A tyrosine on one strand of the target, a DUF3168 domain-containing protein from Mesorhizobium, offers both an aromatic ring to lean on and a hydroxyl for hydrogen bonding. The binder facing it is a nanobody, numbered sequentially rather than by an antibody scheme. All structures and outcomes here are computed from models of the interface, not measured.

Target: MAAPERELVGVATAFLRSCAPLTALVGTSIFFRPQPTLTPPYVSVDDAYTTRVDAQCISGVLVTLNVHVWTDDSHPLPNGGGALQDARAIAFEVSNALHHAALTLPTSTLVTIAHKGTRVFYDTDGTTGHGVVSFEAIVNF

Starting nanobody: QVQLQESGGGLVQPGGSLRLSCAASGSISSLLSIGWYRQPPGKQREWVATITRDGTTRYADSVKGRFAISRDNAKNTVYLQMNDLKPEDTAVYYCNARGEYGDSWGQGTQVTVSS

Here is the predicted structure of the unmutated complex.
Amino acid sequence: MAAPERELVGVATAFLRSCAPLTALVGTSIFFRPQPTLTPPYVSVDDAYTTRVDAQCISGVLVTLNVHVWTDDSHPLPNGGGALQDARAIAFEVSNALHHAALTLPTSTLVTIAHKGTRVFYDTDGTTGHGVVSFEAIVNF
Amino acid sequence: QVQLQESGGGLVQPGGSLRLSCAASGSISSLLSIGWYRQPPGKQREWVATITRDGTTRYADSVKGRFAISRDNAKNTVYLQMNDLKPEDTAVYYCNARGEYGDSWGQGTQVTVSS
Repeated sequence: MAAPERELVGVATAFLRSCAPLTALVGTSIFFRPQPTLTPPYVSVDDAYTTRVDAQCISGVLVTLNVHVWTDDSHPLPNGGGALQDARAIAFEVSNALHHAALTLPTSTLVTIAHKGTRVFYDTDGTTGHGVVSFEAIVNF
Repeated sequence: QVQLQESGGGLVQPGGSLRLSCAASGSISSLLSIGWYRQPPGKQREWVATITRDGTTRYADSVKGRFAISRDNAKNTVYLQMNDLKPEDTAVYYCNARGEYGDSWGQGTQVTVSS
């Protein structure tokens, strides 16, 4: 409430839970911050990073938002090609859901949110698929 | 980016043993992990075993206690020792090398467990 990036993270998390193409892959396993005992596949929305972006007579922040995707070999998606390809599939749906999404924030105004990029890789354990889906948003307050 | 060649497959009776080999064209010490998948007839490919860079081994529940993965870095070769083989172990076995951003796959070797 006091921080526009917290409003964005909360609304974005709830919005992702409403997106059928994404929930078809991960069900209800879409969380803000990691939970201690999560079983892949799941999605976690990270804490946002902000940079002040003021223009004349306008107060705003540039919000960097990362959404993480987690998969493993033991819990494959249907017709999946392994943990890495499963992470790619989920990351694609996350990017599509939030790219240019029209989100209503409680007290702030979302000007735009855009997919910045996606990294998909195996974690250092060599067995866990990991996707990082990055967004940049401009939020006025 | 690493080329992989499997060998050691064949026909074996239930309860028998086979050892599969996966020869790599380059150093396996720089990979995050290397391991084995299998594709049973008419089914999707499934994970079997992995050996990580630090030497940790991991196995699918269906093969724990029967299969053992190992490697020989001097020969750039990974082995899968398969004991107490069962008909459900029948599959094409693929070697898989994992870098941070992608996989390399071998051509596969057929294992058939039949009485």

That tyrosine is Y122, and the nanobody's L32, R98, E100 and D103 gather around it. The site also includes the target's loop from D123 to T127, its loop residues D73 and N79, and its helical residues L84 and R88. All mutations are in the nanobody, and each design is built from and compared with the best design so far.

## Design 1: S33H

S33H makes the modelled interaction much weaker. In CDR1, S33 sits against the target's G126 and hydrogen bonds to its backbone. The histidine variant has no reliable placement, perhaps because a ring cannot fit where a small hydroxyl does.

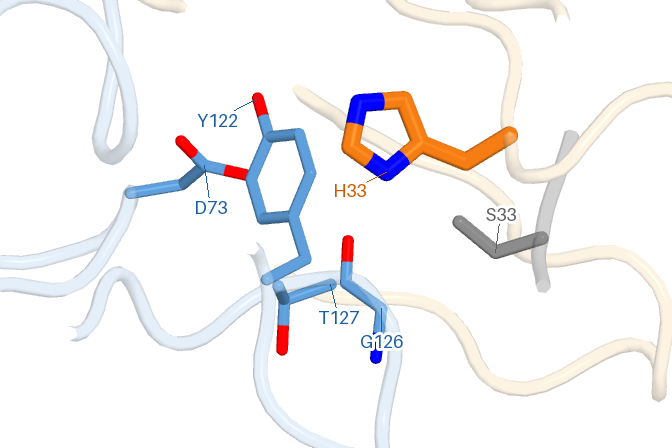
S33H near the target's D73, Y122, G126 and T127, with the old side chain gray, the new one orange and target residues blue. Throughout, dashed lines are the polar contacts of just the one model drawn; a bond that most other predictions lack is treated as absent in the text.

## Design 2: L32R, Y101I, G102P

With L32R, Y101I and G102P, the modelled interaction weakens sharply. Beforehand, L32 rests on the target's Y122, Y101 lies against F121 and bonds to R88 through its backbone, and G102 grazes L84. The variant's position is uncertain, and no single mutation can be blamed.

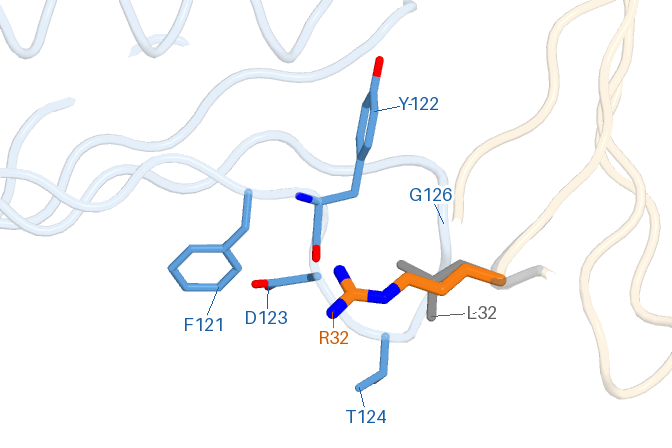
L32R, overlaid on the earlier pose, near the target's F121, Y122, T124 and G126.

## Design 3: E100W

E100W gives a weaker modelled interaction. E100, in CDR3, forms a backbone-to-backbone hydrogen bond with the target's Y122. Tryptophan could in principle keep that bond, but the complex is no longer dependably predicted, so its bulk may disturb the loop.

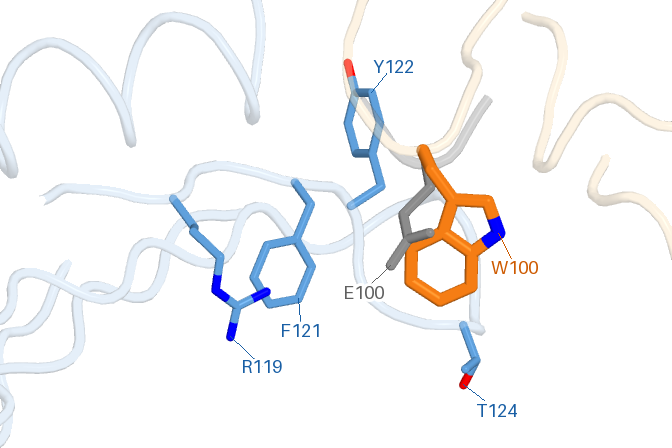
E100W near the target's R119, F121, Y122 and T124.

## Design 4: D103Y

After D103Y, the modelled interaction is far weaker. The CDR3 aspartate touches the target's Y122 and hydrogen bonds to it. No clear binding arrangement emerges with tyrosine, suggesting that a large neutral ring cannot replace the compact carboxylate.

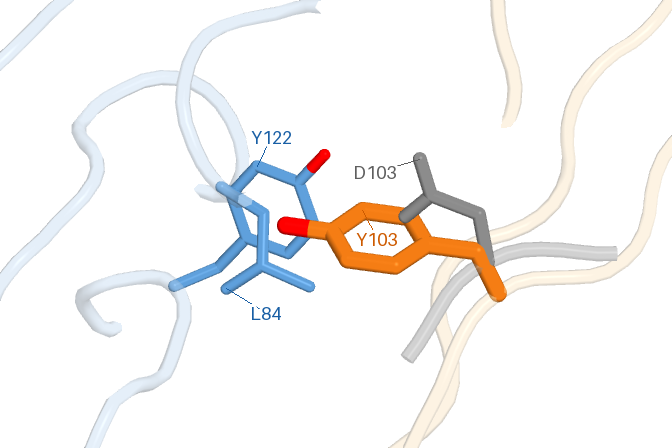
D103Y, overlaid on the earlier pose, near the target's L84 and Y122.

## Design 5: T52H

T52H weakens the modelled interaction. T52, in CDR2, only brushes the target's D125, yet the histidine variant cannot be placed with confidence. So light a contact does little to explain the loss.

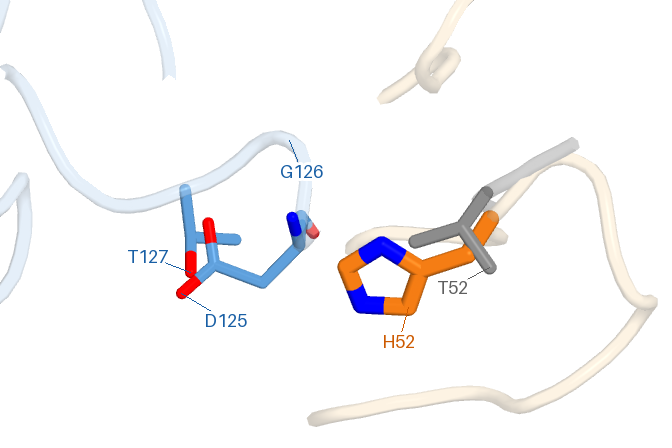
T52H near the target's D125, G126 and T127.

## Design 6: R58N

R58N leaves the modelled interaction about the same. The long CDR2 arginine lies against the target's T127, which asparagine hardly reaches. Meanwhile, the nanobody's W47 gains contact with S74 and its T50 hydrogen bonds to D73, possibly compensating. R58 is retained.

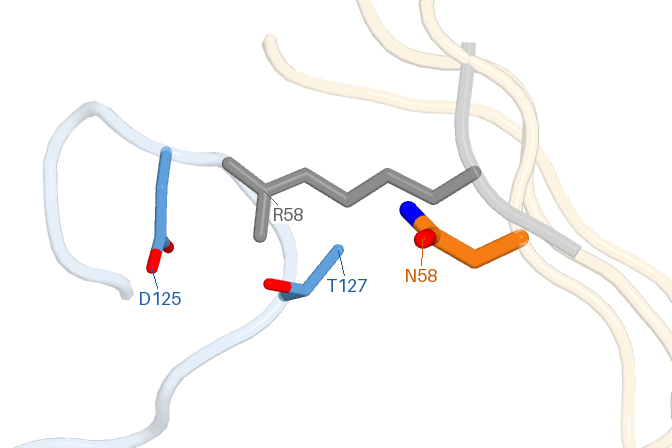
R58N near the target's D125 and T127.

## Design 7: L32P, S33D, G102R

Combining L32P, S33D and G102R greatly weakens the modelled interaction and leaves the pose unresolved. The mutations replace a leucine touching the target's Y122, the serine bonded to G126 and a glycine near L84. Proline may distort CDR1, or the new charges may fit poorly, but these effects cannot be separated.

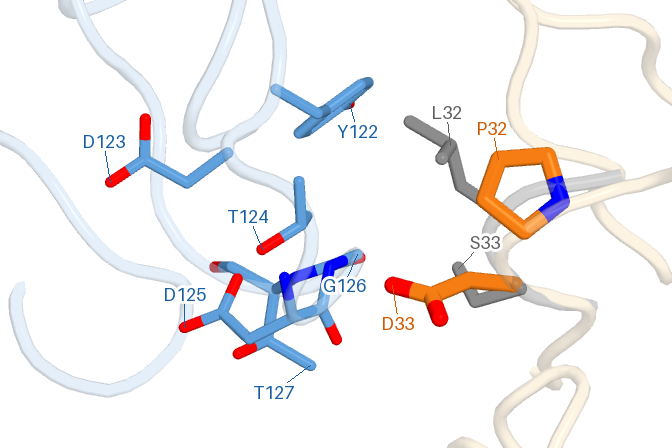
L32P and S33D, overlaid on the earlier pose, near the target's Y122 to T127.

## Design 8: T50W

T50W brings a large drop in modelled interaction strength. T50, in CDR2, nestles against the target's T127, while the tryptophan variant finds no convincing fit. There is probably too little room for an indole ring.

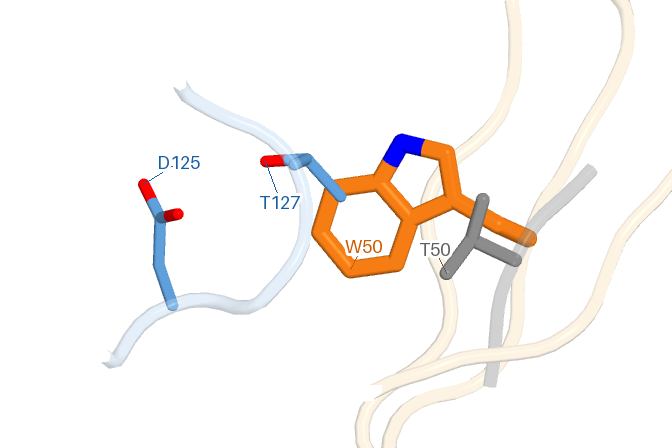
T50W near the target's D125 and T127.

## Design 9: T57I, E100D, D103K

With T57I, E100D and D103K, the modelled interaction gets much weaker. T57 has no persistent target contact, whereas E100 and D103 both hydrogen bond to the target's Y122. The new contacts cannot be trusted. Charge reversal at 103 is a plausible cause, though it is not isolated.

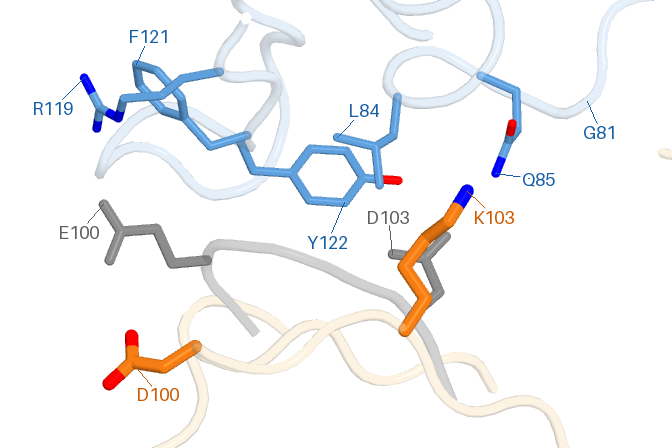
D103K and E100D, overlaid on the earlier pose, near the target's L84, F121 and Y122.

## Design 10: R98K

R98K strengthens the modelled interaction. In CDR3, arginine forms a salt bridge with the target's D73, leans on Y122 and bonds to the G126 backbone. Lysine keeps the salt bridge and packing, but hydrogen bonds to Y122 instead of G126. The nanobody's framework residues Y37 and W47 gain packing against D73 and S74 respectively, while Q44 loses its bond to N79. Lysine's flexible, positive side chain may suit the space between acid and ring. This becomes the best design so far.

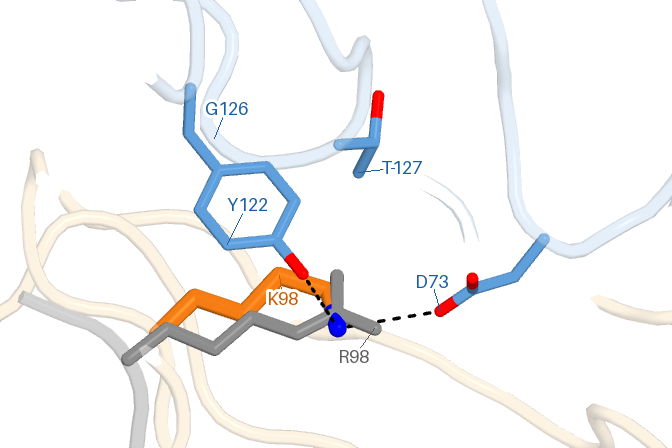
R98K near the target's D73, Y122, G126 and T127.

## Design 11: K98I, G102V, D103M

K98I, G102V and D103M together leave the modelled interaction far weaker, with no credible pose. The hydrophobic replacements cannot supply K98's salt bridge to the target's D73 or match the hydrogen bonds from K98 and D103 to Y122. That probably matters, although valine may also constrain the loop.

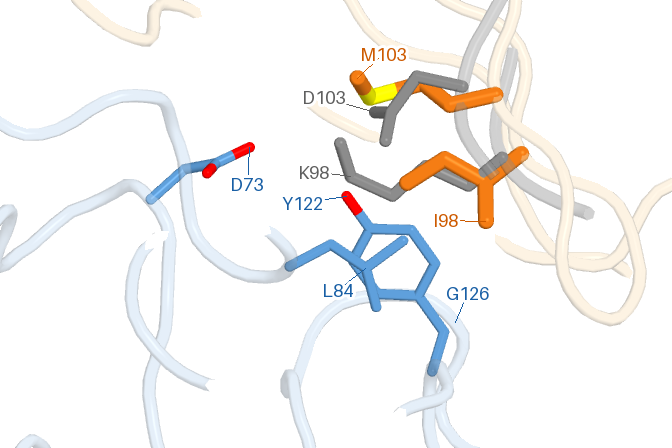
K98I and D103M, overlaid on the earlier pose, near the target's D73, L84, Y122 and G126.

## Design 12: D103S

The mutation D103S weakens the modelled interaction considerably, and the nanobody's placement becomes doubtful. Serine can hydrogen bond, but it may lack the reach or charge that aspartate brings to the target's Y122.

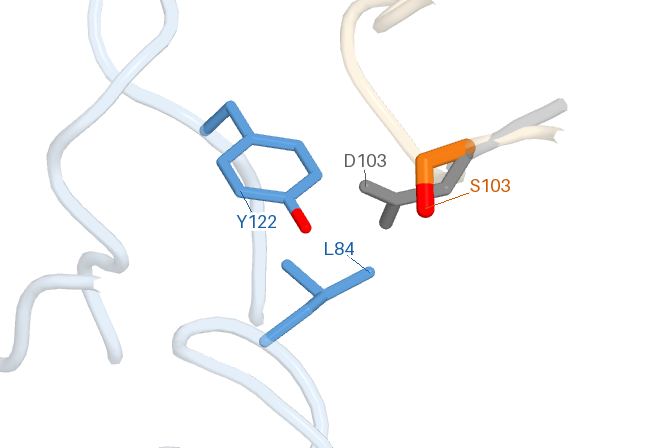
D103S near the target's L84 and Y122.

## Design 13: G99A

With G99A, the modelled interaction gets stronger. Glycine and alanine alike only skim the target's Y122, so contacts do not explain the gain. Alanine's reduced backbone freedom may steady CDR3. A99 joins K98 in the best design so far.

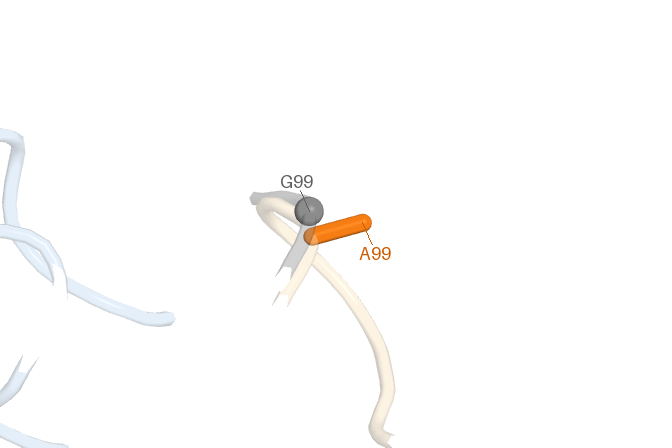
G99A, with no target residue close enough to be drawn.

## Design 14: G102Y

G102Y makes no real difference to the modelled interaction. Like glycine, tyrosine merely grazes the target's L84 and Y122, so the ring seems to be tolerated without adding useful packing. G102 stays in the best design so far.

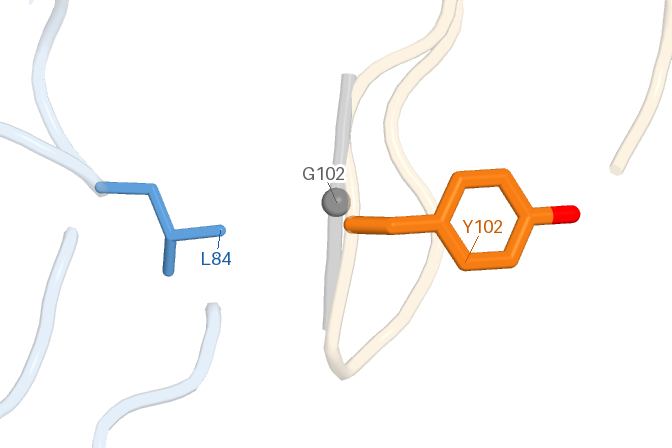
G102Y near the target's L84.

## Design 15: D103E

D103E yields a weaker modelled interaction. Glutamate preserves the packing and hydrogen bond with the target's Y122, but the nanobody's K98 loses its own bond to that tyrosine. The extra methylene may upset their shared geometry.

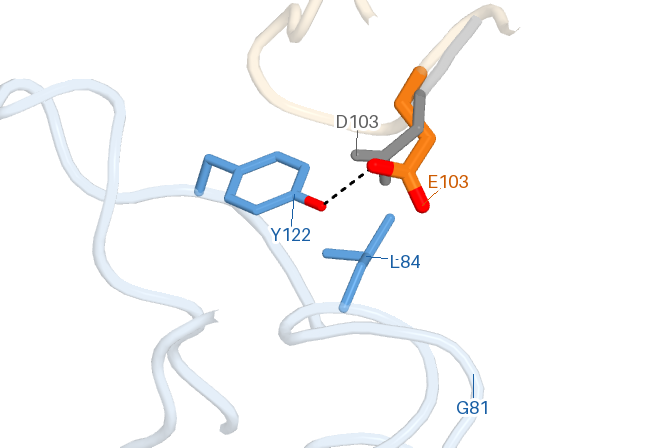
D103E near the target's G81, L84 and Y122.

## Design 16: D103N

Under D103N, the modelled interaction weakens steeply, and no dependable contact with the target's Y122 can be assigned. Asparagine is nearly aspartate's shape but neutral. Alongside the milder loss with glutamate, this suggests that negative charge matters most here, and length next.

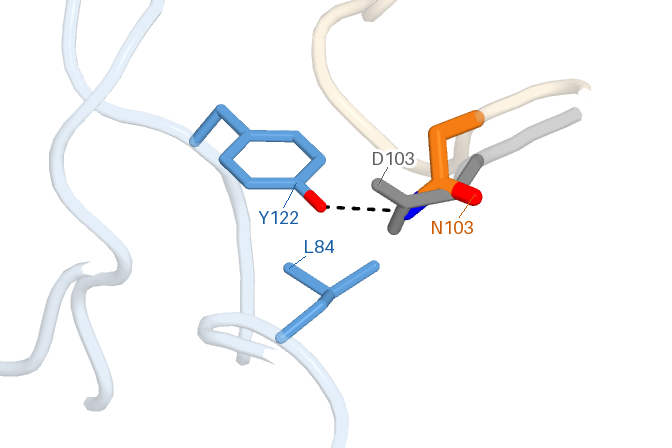
D103N near the target's L84 and Y122.

## Design 17: G102D

G102D leaves the modelled interaction essentially unchanged. Aspartate keeps glycine's faint contact with the target's L84 and Y122, although the nanobody's K98 loses its hydrogen bond to Y122. Position 102 again appears permissive, and the mutation is not carried forward.

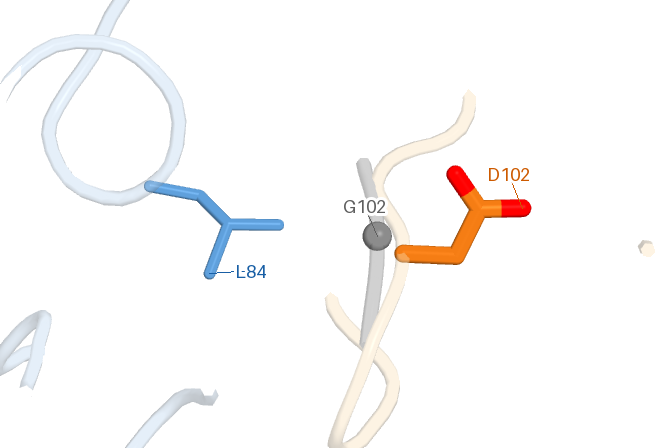
G102D near the target's L84.

## Design 18: I28V, K98R, G102Y

Together, I28V, K98R and G102Y make the modelled interaction stronger. Position 28, in CDR1, has no lasting target contact before or after, and Y102 stays at the fringe of the target's L84 and Y122. R98 keeps lysine's contacts with D73 and Y122 and restores the bond to the G126 backbone. The nanobody's L32 and Y37 lose their packing against Y122 and D73 respectively.

Arginine may fare better now that A99 is beside it, but the gain cannot be assigned to one mutation. All three are kept.

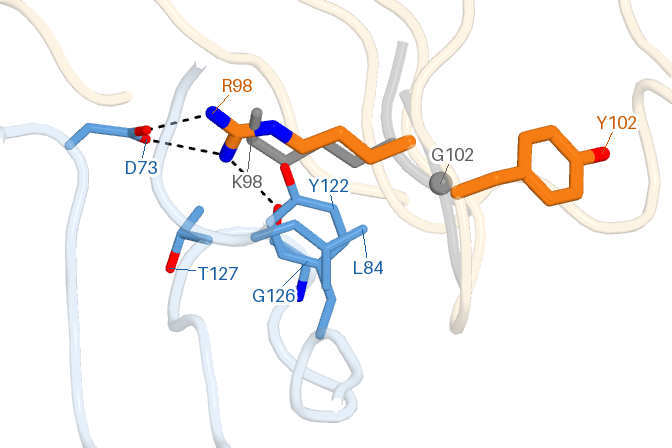
K98R and G102Y near the target's D73, L84, Y122, G126 and T127.

## What this target wants

Design 18 is the best overall, differing from the start by I28V, G99A and G102Y. Its interface is confidently predicted, and its modelled interaction is much stronger than the starting nanobody's.

Final nanobody: QVQLQESGGGLVQPGGSLRLSCAASGSVSSLLSIGWYRQPPGKQREWVATITRDGTTRYADSVKGRFAISRDNAKNTVYLQMNDLKPEDTAVYYCNARAEYYDSWGQGTQVTVSS

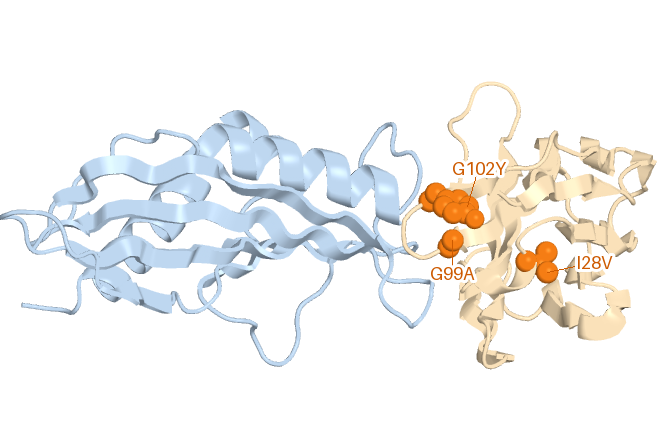
The final complex, with the target pale blue, the nanobody pale orange and side chains that differ from the start as orange spheres.

The predictions favor a CDR3 organized around the target's Y122. They call for a long, positive side chain at 98, arginine or lysine, that touches this tyrosine while pairing with D73. At 103 they favor aspartate, since even glutamate and asparagine weaken the modelled interaction. Alanine is preferred to glycine at 99. The backbones of E100 and Y101 bond to the target's Y122 and R88, and the Y101 ring rests on F121.

Along the target's loop from D125 to T127, the models favor the nanobody's small, polar S33, T50 and T52. Its L32, Q44, W47 and R58 add packing against the target's G126, N79, D73 and T127 respectively. There is some freedom at 58, which tolerates asparagine, and at 102, which tolerates tyrosine or aspartate.

The changes to avoid, on these predictions, are bulky rings at 33, 50, 52 or 100 and, above all, loss of the negative charge at 103.